# A minibinder against a bacterial N-acetyltransferase domain

An arginine stands on a helix of the target, next to a leucine and close to the strand that begins the chain. It offers a binder a positive charge, hydrogen-bond donors and a long stem to pack against. The target is a bacterial N-acetyltransferase domain-containing protein, possibly shown as a single domain, and the binder is an 80-residue miniprotein. All structures here are computed models, and all binding outcomes are predictions drawn from them, not measurements.

Target sequence: MTVEYTVIEKVPSAEAFCHLRVAAGMSPRPLEGARAGLPHSCYGVHILWQETPIAMGRIVGDGAINFDIVDVAVDPAHQGKGLGRLVMEKLVAWLDANAFDGAYVTLVADVPELYAKFGFESVRPESEGMARVWRTRSR

Starting binder sequence: SIERVLEALKALAKEPLHIEFAREDEEGNAVGIARYRKDGKWYVLLARAFPNGIIKIKIYEEETEEEARKIVEELIRKYQ

The two are predicted to dock like this:
């Protein structure tokens, strides 16, 4: 069995981003929101298989002291090959080169074991993760 | 660079990794070949880094160590 991947250190297109979220079983994002938001990423990486994006990850934040890792995804058909670790390696390498000493980096983990390998820990019991889905009123 | 190739190989394998070959030319093209074993299968990794920042990775999954070693030998001949 042979497979080939291409690693590109950019956020994917908004269309590819939205498609890959759904393919990976994540909640969808509106295309217009992706078009507006992806250019504000501090860093991004995606992986192609036969010109189709099948893995990604990105960093958002202030570029210096506060960052979030978001949108880490691997298409289920390509899981089990180390692609999630490769994405994380690229994200951490960027942080190593660009974040100021003492910068705080957070994420919401659906697979805590992956992120623990890169030094991420639960913030409990000292703190709690908290989230809210923002809904705009109809226009 | 050869560092980006080695980083990619290490990220993909994670287990004891046997780096079989690595080199970088004057233009910044780099290649690395490694093998590892996981879950009863034998893997060969080929990673190539290009000056434009793109990395291409090829993963070979083989049933036997001998098949994997033959692939390593062929790849070394190709990229040496």
């Amino acid at each position: 069995m042979t497979v080939e991947y291409t690693v590109i250190e950019k956020v994917p297109s908004a269309e590819a981003f939205c498609h890959l979220r759904v393919a990976a079983g994540m909640s969808p994002r509106p295309l217009e929101g992706a078009r507006a938001g992806l250019p504000h990423s501090c860093y991004g990486v995606h992986i192609l298989w036969q010109e189709t994006p099948i893995a990604m990850g990105r960093i958002v934040g202030d570029g210096a002291i506060n960052f979030d890792i978001v949108d880490v995804a691997v298409d289920p058909a390509h899981q089990g090959k180390g692609l999630g670790r490769l994405v994380m390696e690229k994200l951490v390498a960027w942080l190593d080169a660009n974040a100021f000493d003492g910068a705080y980096v957070t994420l919401v983990a659906d697979v805590p074991e992956l992120y623990a390998k890169f030094g991420f820990e639960s913030v409990r019991p000292e703190s709690e993760g908290m989230a809210r889905v923002w809904r705009t009123r109809s226009r | 660079s050869i560092e980006r190739v080695l980083e990619a190989l290490k990220a993909l394998a994670k287990e004891p990794l046997h780096i079989e070959f690595a080199r970088e030319d004057e233009e910044g093209n780099a290649v690395g070949i490694a093998r590892y074993r996981k879950d009863g299968k034998w893997y060969v990794l080929l990673a190539r880094a290009f000056p434009n920042g793109i990395i291409k990775i090829k993963i070979y999954e083989e049933e036997t160590e001998e098949e994997a070693r033959k692939i390593v030998e062929e790849l070394i001949r190709k990229y040496q």

The arginine is R85. In the starting model, the binder's first helix and the loop after it lie against R85 and the nearby target residues G82, L86 and E89. The binder's fourth strand runs antiparallel to the target's first, with binder I55, I57, I59 and E61 making backbone hydrogen bonds to target V7, Y5, V3 and M1, respectively. Each round alters the running best, initially the starting design, and is compared with it.

Round 1. The replacement is A to G at position 11, in the binder's loop. A11 packs against target R85 and L86, and its backbone hydrogen-bonds to R85. The complex between the target and this variant is predicted to hold less tightly than the running best. G11 keeps the hydrogen bond but loses the packing, while binder E7 gains a salt bridge with target K90. In this pose the alanine methyl probably provides useful contact, and A11 stays.

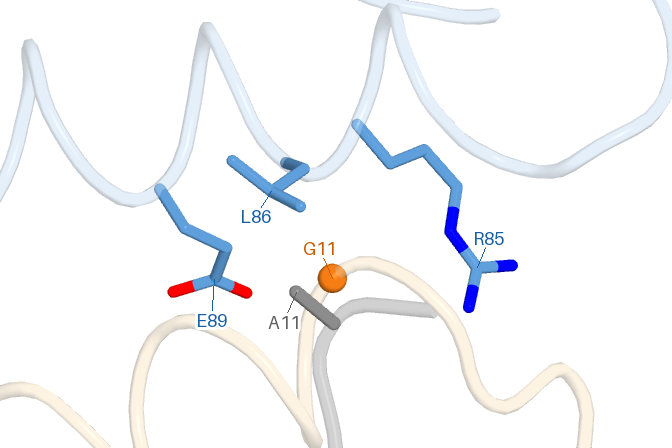
A to G at position 11 beside target R85, L86 and E89, with the old side chain in gray, the new in orange and target residues in blue. Here and below, any dashes link polar atoms that lie close in one sampled model; the discussion ignores those that don't recur across predictions.

Round 2. E to D at position 61 shortens a side chain on the binder's fourth strand. E61 rests against target M1 and pairs with it backbone to backbone. By prediction, the mutant should bind the target far less avidly than the running best. D61 still touches M1 and hydrogen-bonds to its backbone, but the main-chain pairing is gone, as is the packing of binder I59 on target V3. Aspartate is a poor strand former and may fray this end of the shared sheet. E61 is retained.

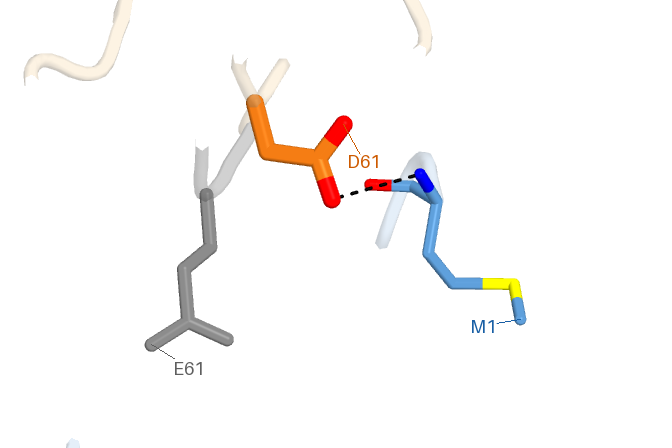
E to D at position 61, with target M1.

Round 3. The replacement is A to K at position 13, a loop residue whose backbone hydrogen-bonds to target R85. With lysine here, the binder is expected to grip the target about as well as before. K13 has no persistent contact with the target, which suggests that this hydrogen bond is dispensable. The lysine is not adopted.

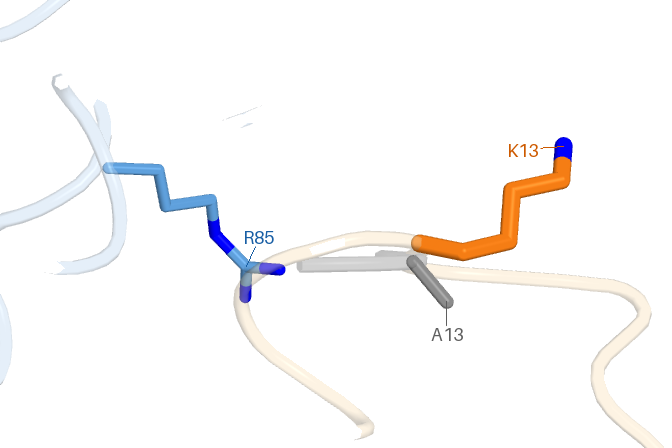
A to K at position 13, with target R85.

Round 4. A to E at position 13 puts the opposite charge on the same residue, whose only contact is that backbone bond to R85. The modeled complex holds less tightly than the running best. E13 preserves the bond and forms no salt bridge with the arginine. The contacts do not explain the decline, and A13 stays.

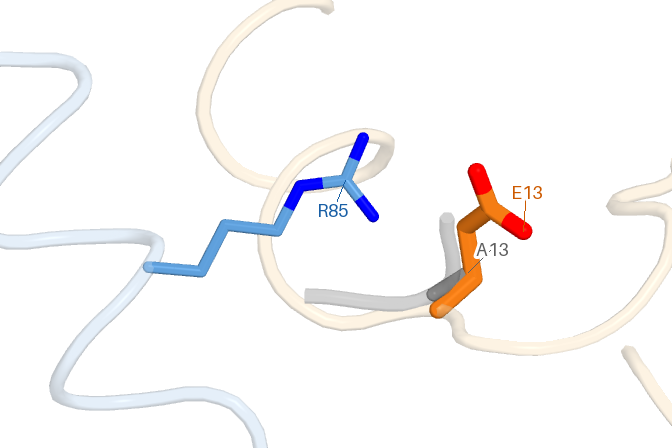
A to E at position 13, with target R85.

Round 5. A to L at position 11 enlarges the loop residue that lies against target R85 and L86 and bonds to R85 through its backbone. The mutant is predicted to bind far less avidly than the running best. L11 packs on target L86 and E89 but loses both its bond and its packing with R85, and binder I55 no longer packs on target V7. The bulky, branched side chain probably nudges the loop away from the arginine. It is discarded.

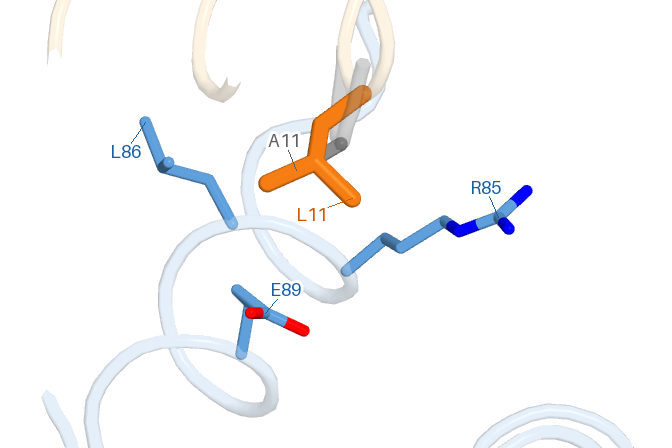
A to L at position 11, with target R85, L86 and E89.

Round 6. The replacement is L to D at position 12, where the binder's leucine packs against target G82 and L86. With aspartate, the binder is predicted to grip the target better. It settles into a shifted pose in which D12 forms salt bridges with target R85 and K117. On the first helix, binder R4 exchanges target E9 for E89 as its salt-bridge partner and leaves the like-charged K90. Binder V5 now packs on L86, and binder E7 no longer sits near the like-charged E89. The gain probably reflects this better matching of charges across the whole patch. This variant becomes the running best.

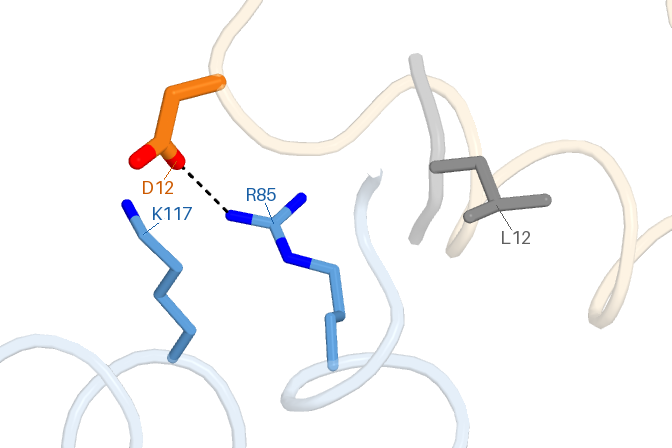
L to D at position 12, with target R85 and K117 and the old binder superimposed on the new pose.

Round 7. Two replacements on the fourth strand come together, K to R at position 56 and K to R at position 58. K56 only grazes target Y5 and T6, while K58 packs on target E4 and forms a salt bridge with it. The complex is computed to hold as tightly as the running best. R56 packs on and hydrogen-bonds to T6, and R58 keeps the E4 contacts while reaching target T2. Both positions remain long and positive, which may be why little changes. The lysines stay.

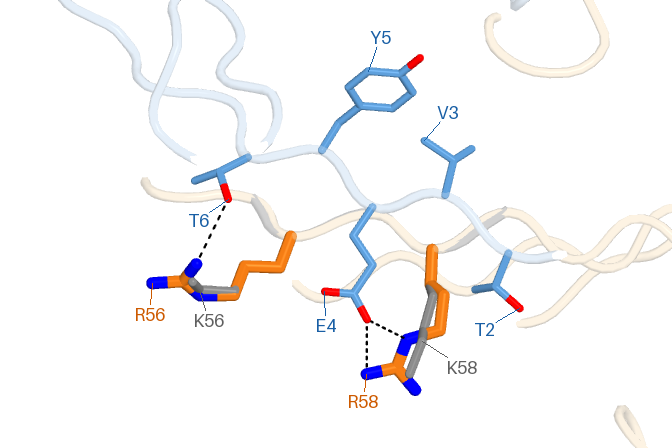
K to R at positions 56 and 58, with target T2, V3, E4, Y5 and T6.

Round 8. K to H at position 56 again replaces the lysine that brushes target Y5 and T6. In the models, this mutant should bind the target just as the running best does. H56 packs on T6, and binder K58 picks up contact with target T2. Since histidine is mostly neutral, a full positive charge seems unnecessary here. The running best is unchanged.

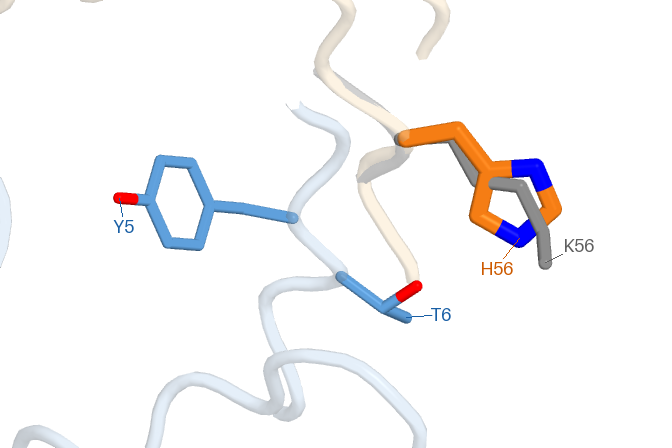
K to H at position 56, with target Y5 and T6.

Round 9. The replacements are V to I at position 5 and D to K at position 12. V5 packs on target L86, and D12 pairs with target R85 and K117. With both changes, the binder's predicted grip is about the same. I5 still packs on L86, and K12 finds another salt-bridge partner, target E113. The two effects cannot be separated, but position 12 appears to accommodate either charge because partners of both signs are within reach. Neither replacement is kept.

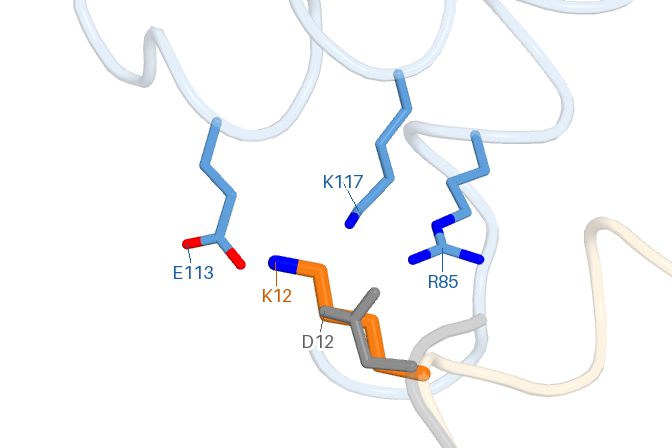
D to K at position 12, with target R85, E113 and K117.

Round 10. K to R at position 56 is combined with Y to Q at position 60. K56 lies lightly against target Y5 and T6, and Y60 packs on target T2. The modeled complex holds as tightly as the running best. R56 hydrogen-bonds to T6 and Q60 still packs on T2, while binder D12 loses its bridge to R85. In this combination, neither the aromatic ring nor that bridge seems essential. The pair is not carried forward.

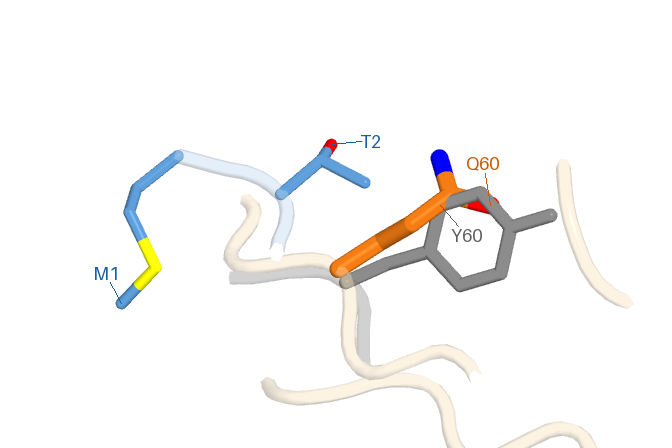
Y to Q at position 60, with target M1 and T2.

Round 11. The replacements are A to G at position 11 and I to T at position 54, on the fourth strand. In the present pose, A11 contributes only its backbone bond to target R85, and I54 makes glancing contact with target T6 and V7. The double mutant is predicted to bind more avidly than the running best. G11 and T54 make the same contacts as their predecessors, so the contacts do not explain the gain, and neither replacement can take the credit alone. Glycine may cost less than in round 1 because the alanine no longer has packing to lose. Both replacements enter the running best.

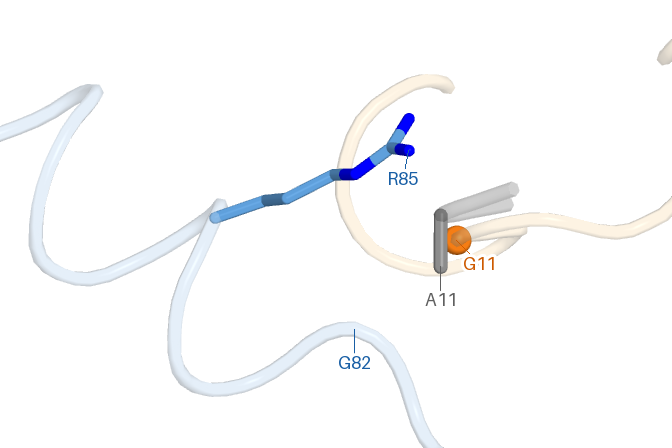
A to G at position 11, with target G82 and R85.

Round 12. K to F at position 56 puts an aromatic ring in place of the lysine that skims target Y5 and T6. With phenylalanine, the binder is expected to grip the target far worse. F56 packs on target E4 instead. Arginine and histidine were tolerated here, so a wholly nonpolar ring may be ill suited to this polar face of the sheet, particularly beside a carboxylate. K56 stays.

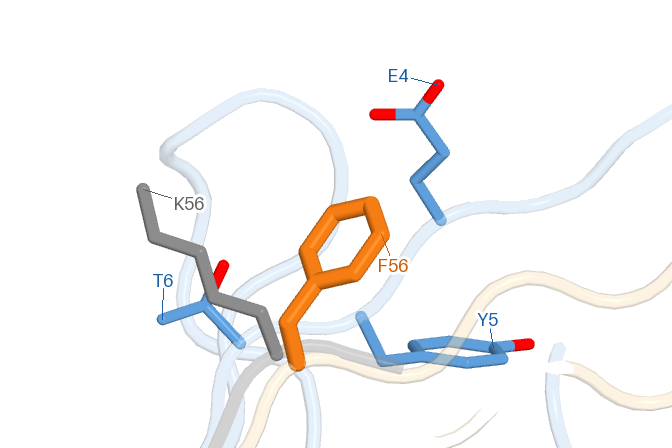
K to F at position 56, with target E4, Y5 and T6.

Round 13. The replacement is I to V at position 59. I59 pairs with the backbone of target V3 and packs against V3 and Y5. The complex is predicted to hold as tightly as the running best. V59 gives up the packing but keeps the backbone bond, and binder L9 gains packing on target L86. Valine also favors strands, and preserving the pairing probably matters more than the lost carbon. I59 is retained.

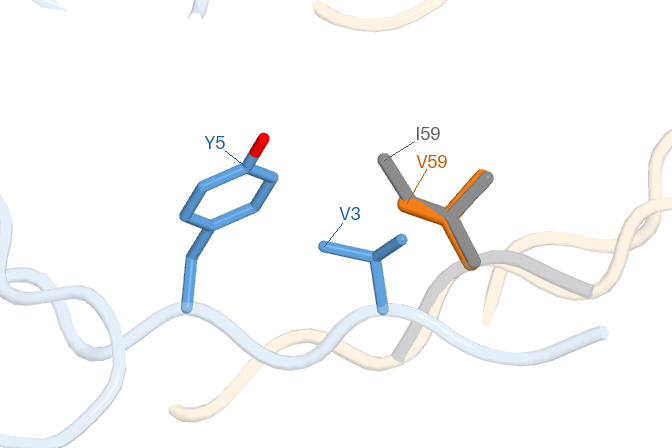
I to V at position 59, with target V3 and Y5.

Round 14. L to A at position 17 trims a binder loop residue that has no lasting contact with the target. By prediction, the mutant should bind less avidly than the running best. A17 makes no contact either, and the interface even gains some, including a hydrogen bond from binder K38 to the backbone of target G80. The contacts do not account for the result, though L17 may help support the binder's own fold. The leucine stays.

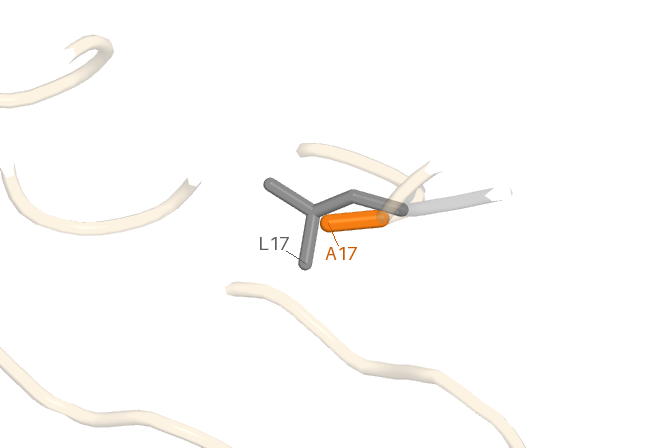
L to A at position 17, with no target residue near enough to be drawn.

Round 15. The replacement is V to H at position 5, where the first helix packs on target L86. With histidine, the binder's computed grip is about the same. H5 keeps that packing and hydrogen-bonds to target E89, but binder R4 loses its hold on E89 and binder G11 its bond to R85. The gains and losses plausibly cancel, and V5 remains.

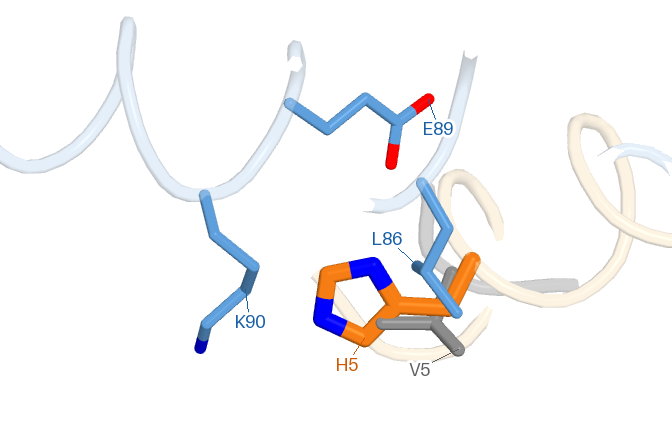
V to H at position 5, with target L86, E89 and K90.

Round 16. K to Y at position 58 replaces the lysine that packs on target E4 and pairs with its charge. The modeled complex holds less tightly than the running best. Y58 still packs on E4 but cannot form the salt bridge, and binder I59 loses its packing on target V3. Binder K56 gains a hydrogen bond to target T6, apparently too little to compensate. A positive side chain seems the better partner for E4, and K58 stays.

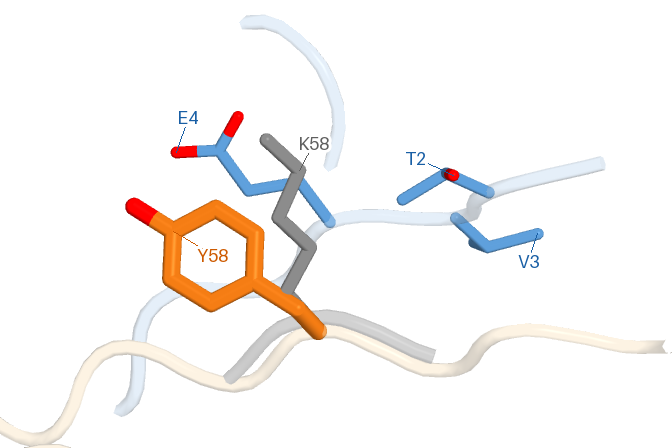
K to Y at position 58, with target T2, V3 and E4.

Round 17. The replacements are G to E at position 11 and T to M at position 54. G11 bonds through its backbone to target R85, and T54 just reaches target T6 and V7. The double mutant is expected to bind just as the running best does. E11 keeps the R85 bond, packs on target G80 and G82, and hydrogen-bonds to the backbone of K81 and G82, while M54 packs on T6. Position 11 can thus take a larger residue in this setting, perhaps because glutamate is flexible and finds polar partners. Neither replacement is adopted.

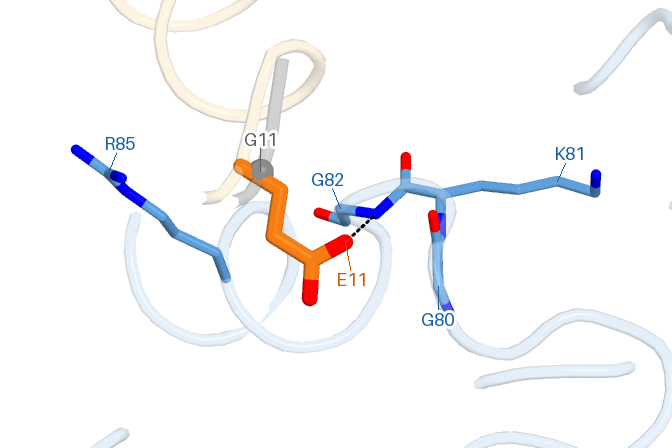
G to E at position 11, with target G80, K81, G82 and R85.

Round 18. The replacement is D to F at position 12, where the aspartate forms a salt bridge with target R85. With phenylalanine, the binder is predicted to grip the target far worse. F12 packs among target Y5, K81, L83 and L86, and the pose shifts. Binder R4 returns from E89 to target E9, and binder V5 leaves L86. New salt bridges, including binder R48 with target E4, do not rescue it. Like the original leucine, a hydrophobic residue here seems to draw the loop toward L86 and displace the helix from its more favorable position. D12 is retained.

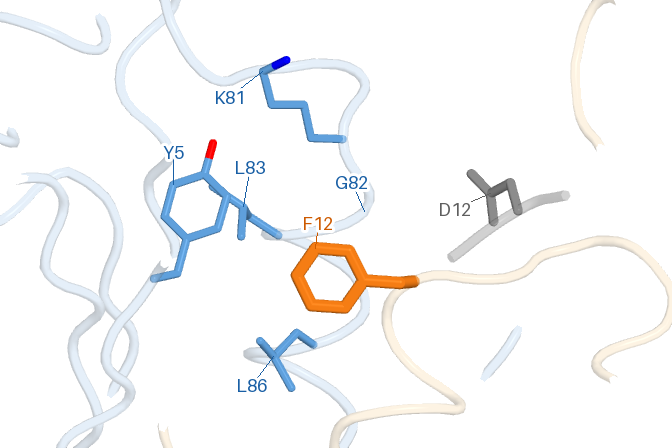
D to F at position 12, with target Y5, K81, G82, L83 and L86 and the old binder superimposed on the new pose.

Round 19. L to N at position 9 is combined with K to R at position 58. L9, on the first helix, lightly touches target K81, G82, L83 and L86, and K58 packs on and pairs with target E4. The complex is predicted to hold far less tightly than the running best. N9 makes similarly faint contacts, and R58 keeps the salt bridge while packing on target T2. Binder G11 loses its bond to R85, and binder R4 and I57 lose their packing on target E89 and Y5, respectively. R58 was tolerated in round 7, so suspicion falls on the polar asparagine beside the target's leucines, although it is never tested alone. Both replacements are discarded.

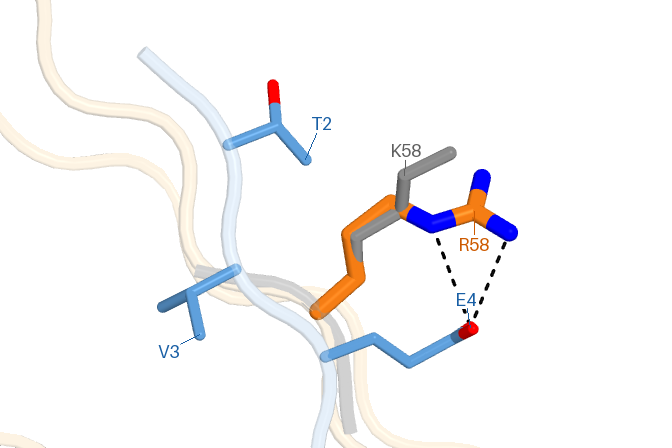
K to R at position 58, with target T2, V3 and E4.

The best design overall comes from round 11 and carries L to D at position 12, A to G at position 11 and I to T at position 54. It is predicted to bind far better than the starting design, and its interface is modeled with confidence.

Final binder sequence: SIERVLEALKGDAKEPLHIEFAREDEEGNAVGIARYRKDGKWYVLLARAFPNGTIKIKIYEEETEEEARKIVEELIRKYQ

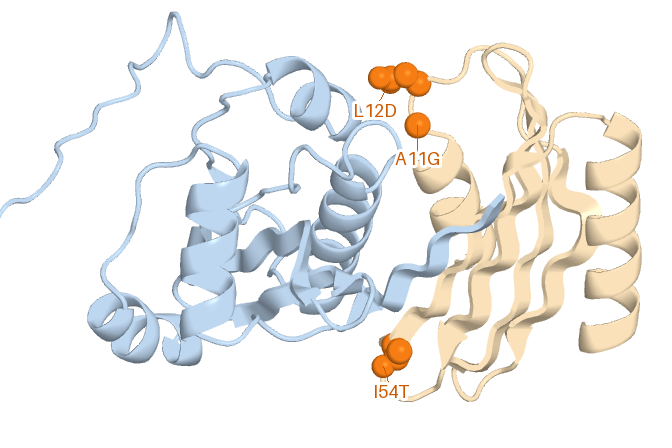
The final complex, with the target in pale blue, the binder in pale orange and the side chains that differ from the start as orange spheres.

The predictions favor a binder that extends the target's sheet and also covers the neighboring helix. Binder positions 55, 57, 59 and 61 pair with target V7, Y5, V3 and M1 and suit strand-compatible residues: isoleucine at 55 and 57, isoleucine or valine at 59, and glutamate rather than aspartate at 61. Between them, position 58 does best with a positive side chain facing target E4. Position 56 accepts lysine, arginine or histidine, but not phenylalanine.

Against the target helix, the favored arrangement has binder R4 paired with E89, V5 on L86, and A8 against R85 and L86. The loop follows with a backbone bond from position 11 to R85 and a charged residue at 12. Glycine at 11 is favored only in the company of D12 and T54. The predictions argue against leucine at 11, large hydrophobic residues at 12, glutamate at 13, trimming L17 and, less certainly, making position 9 polar. Added contacts alone do not reliably improve predicted binding, and the models favor side chains that leave the strand pairing and the seating of the helix intact.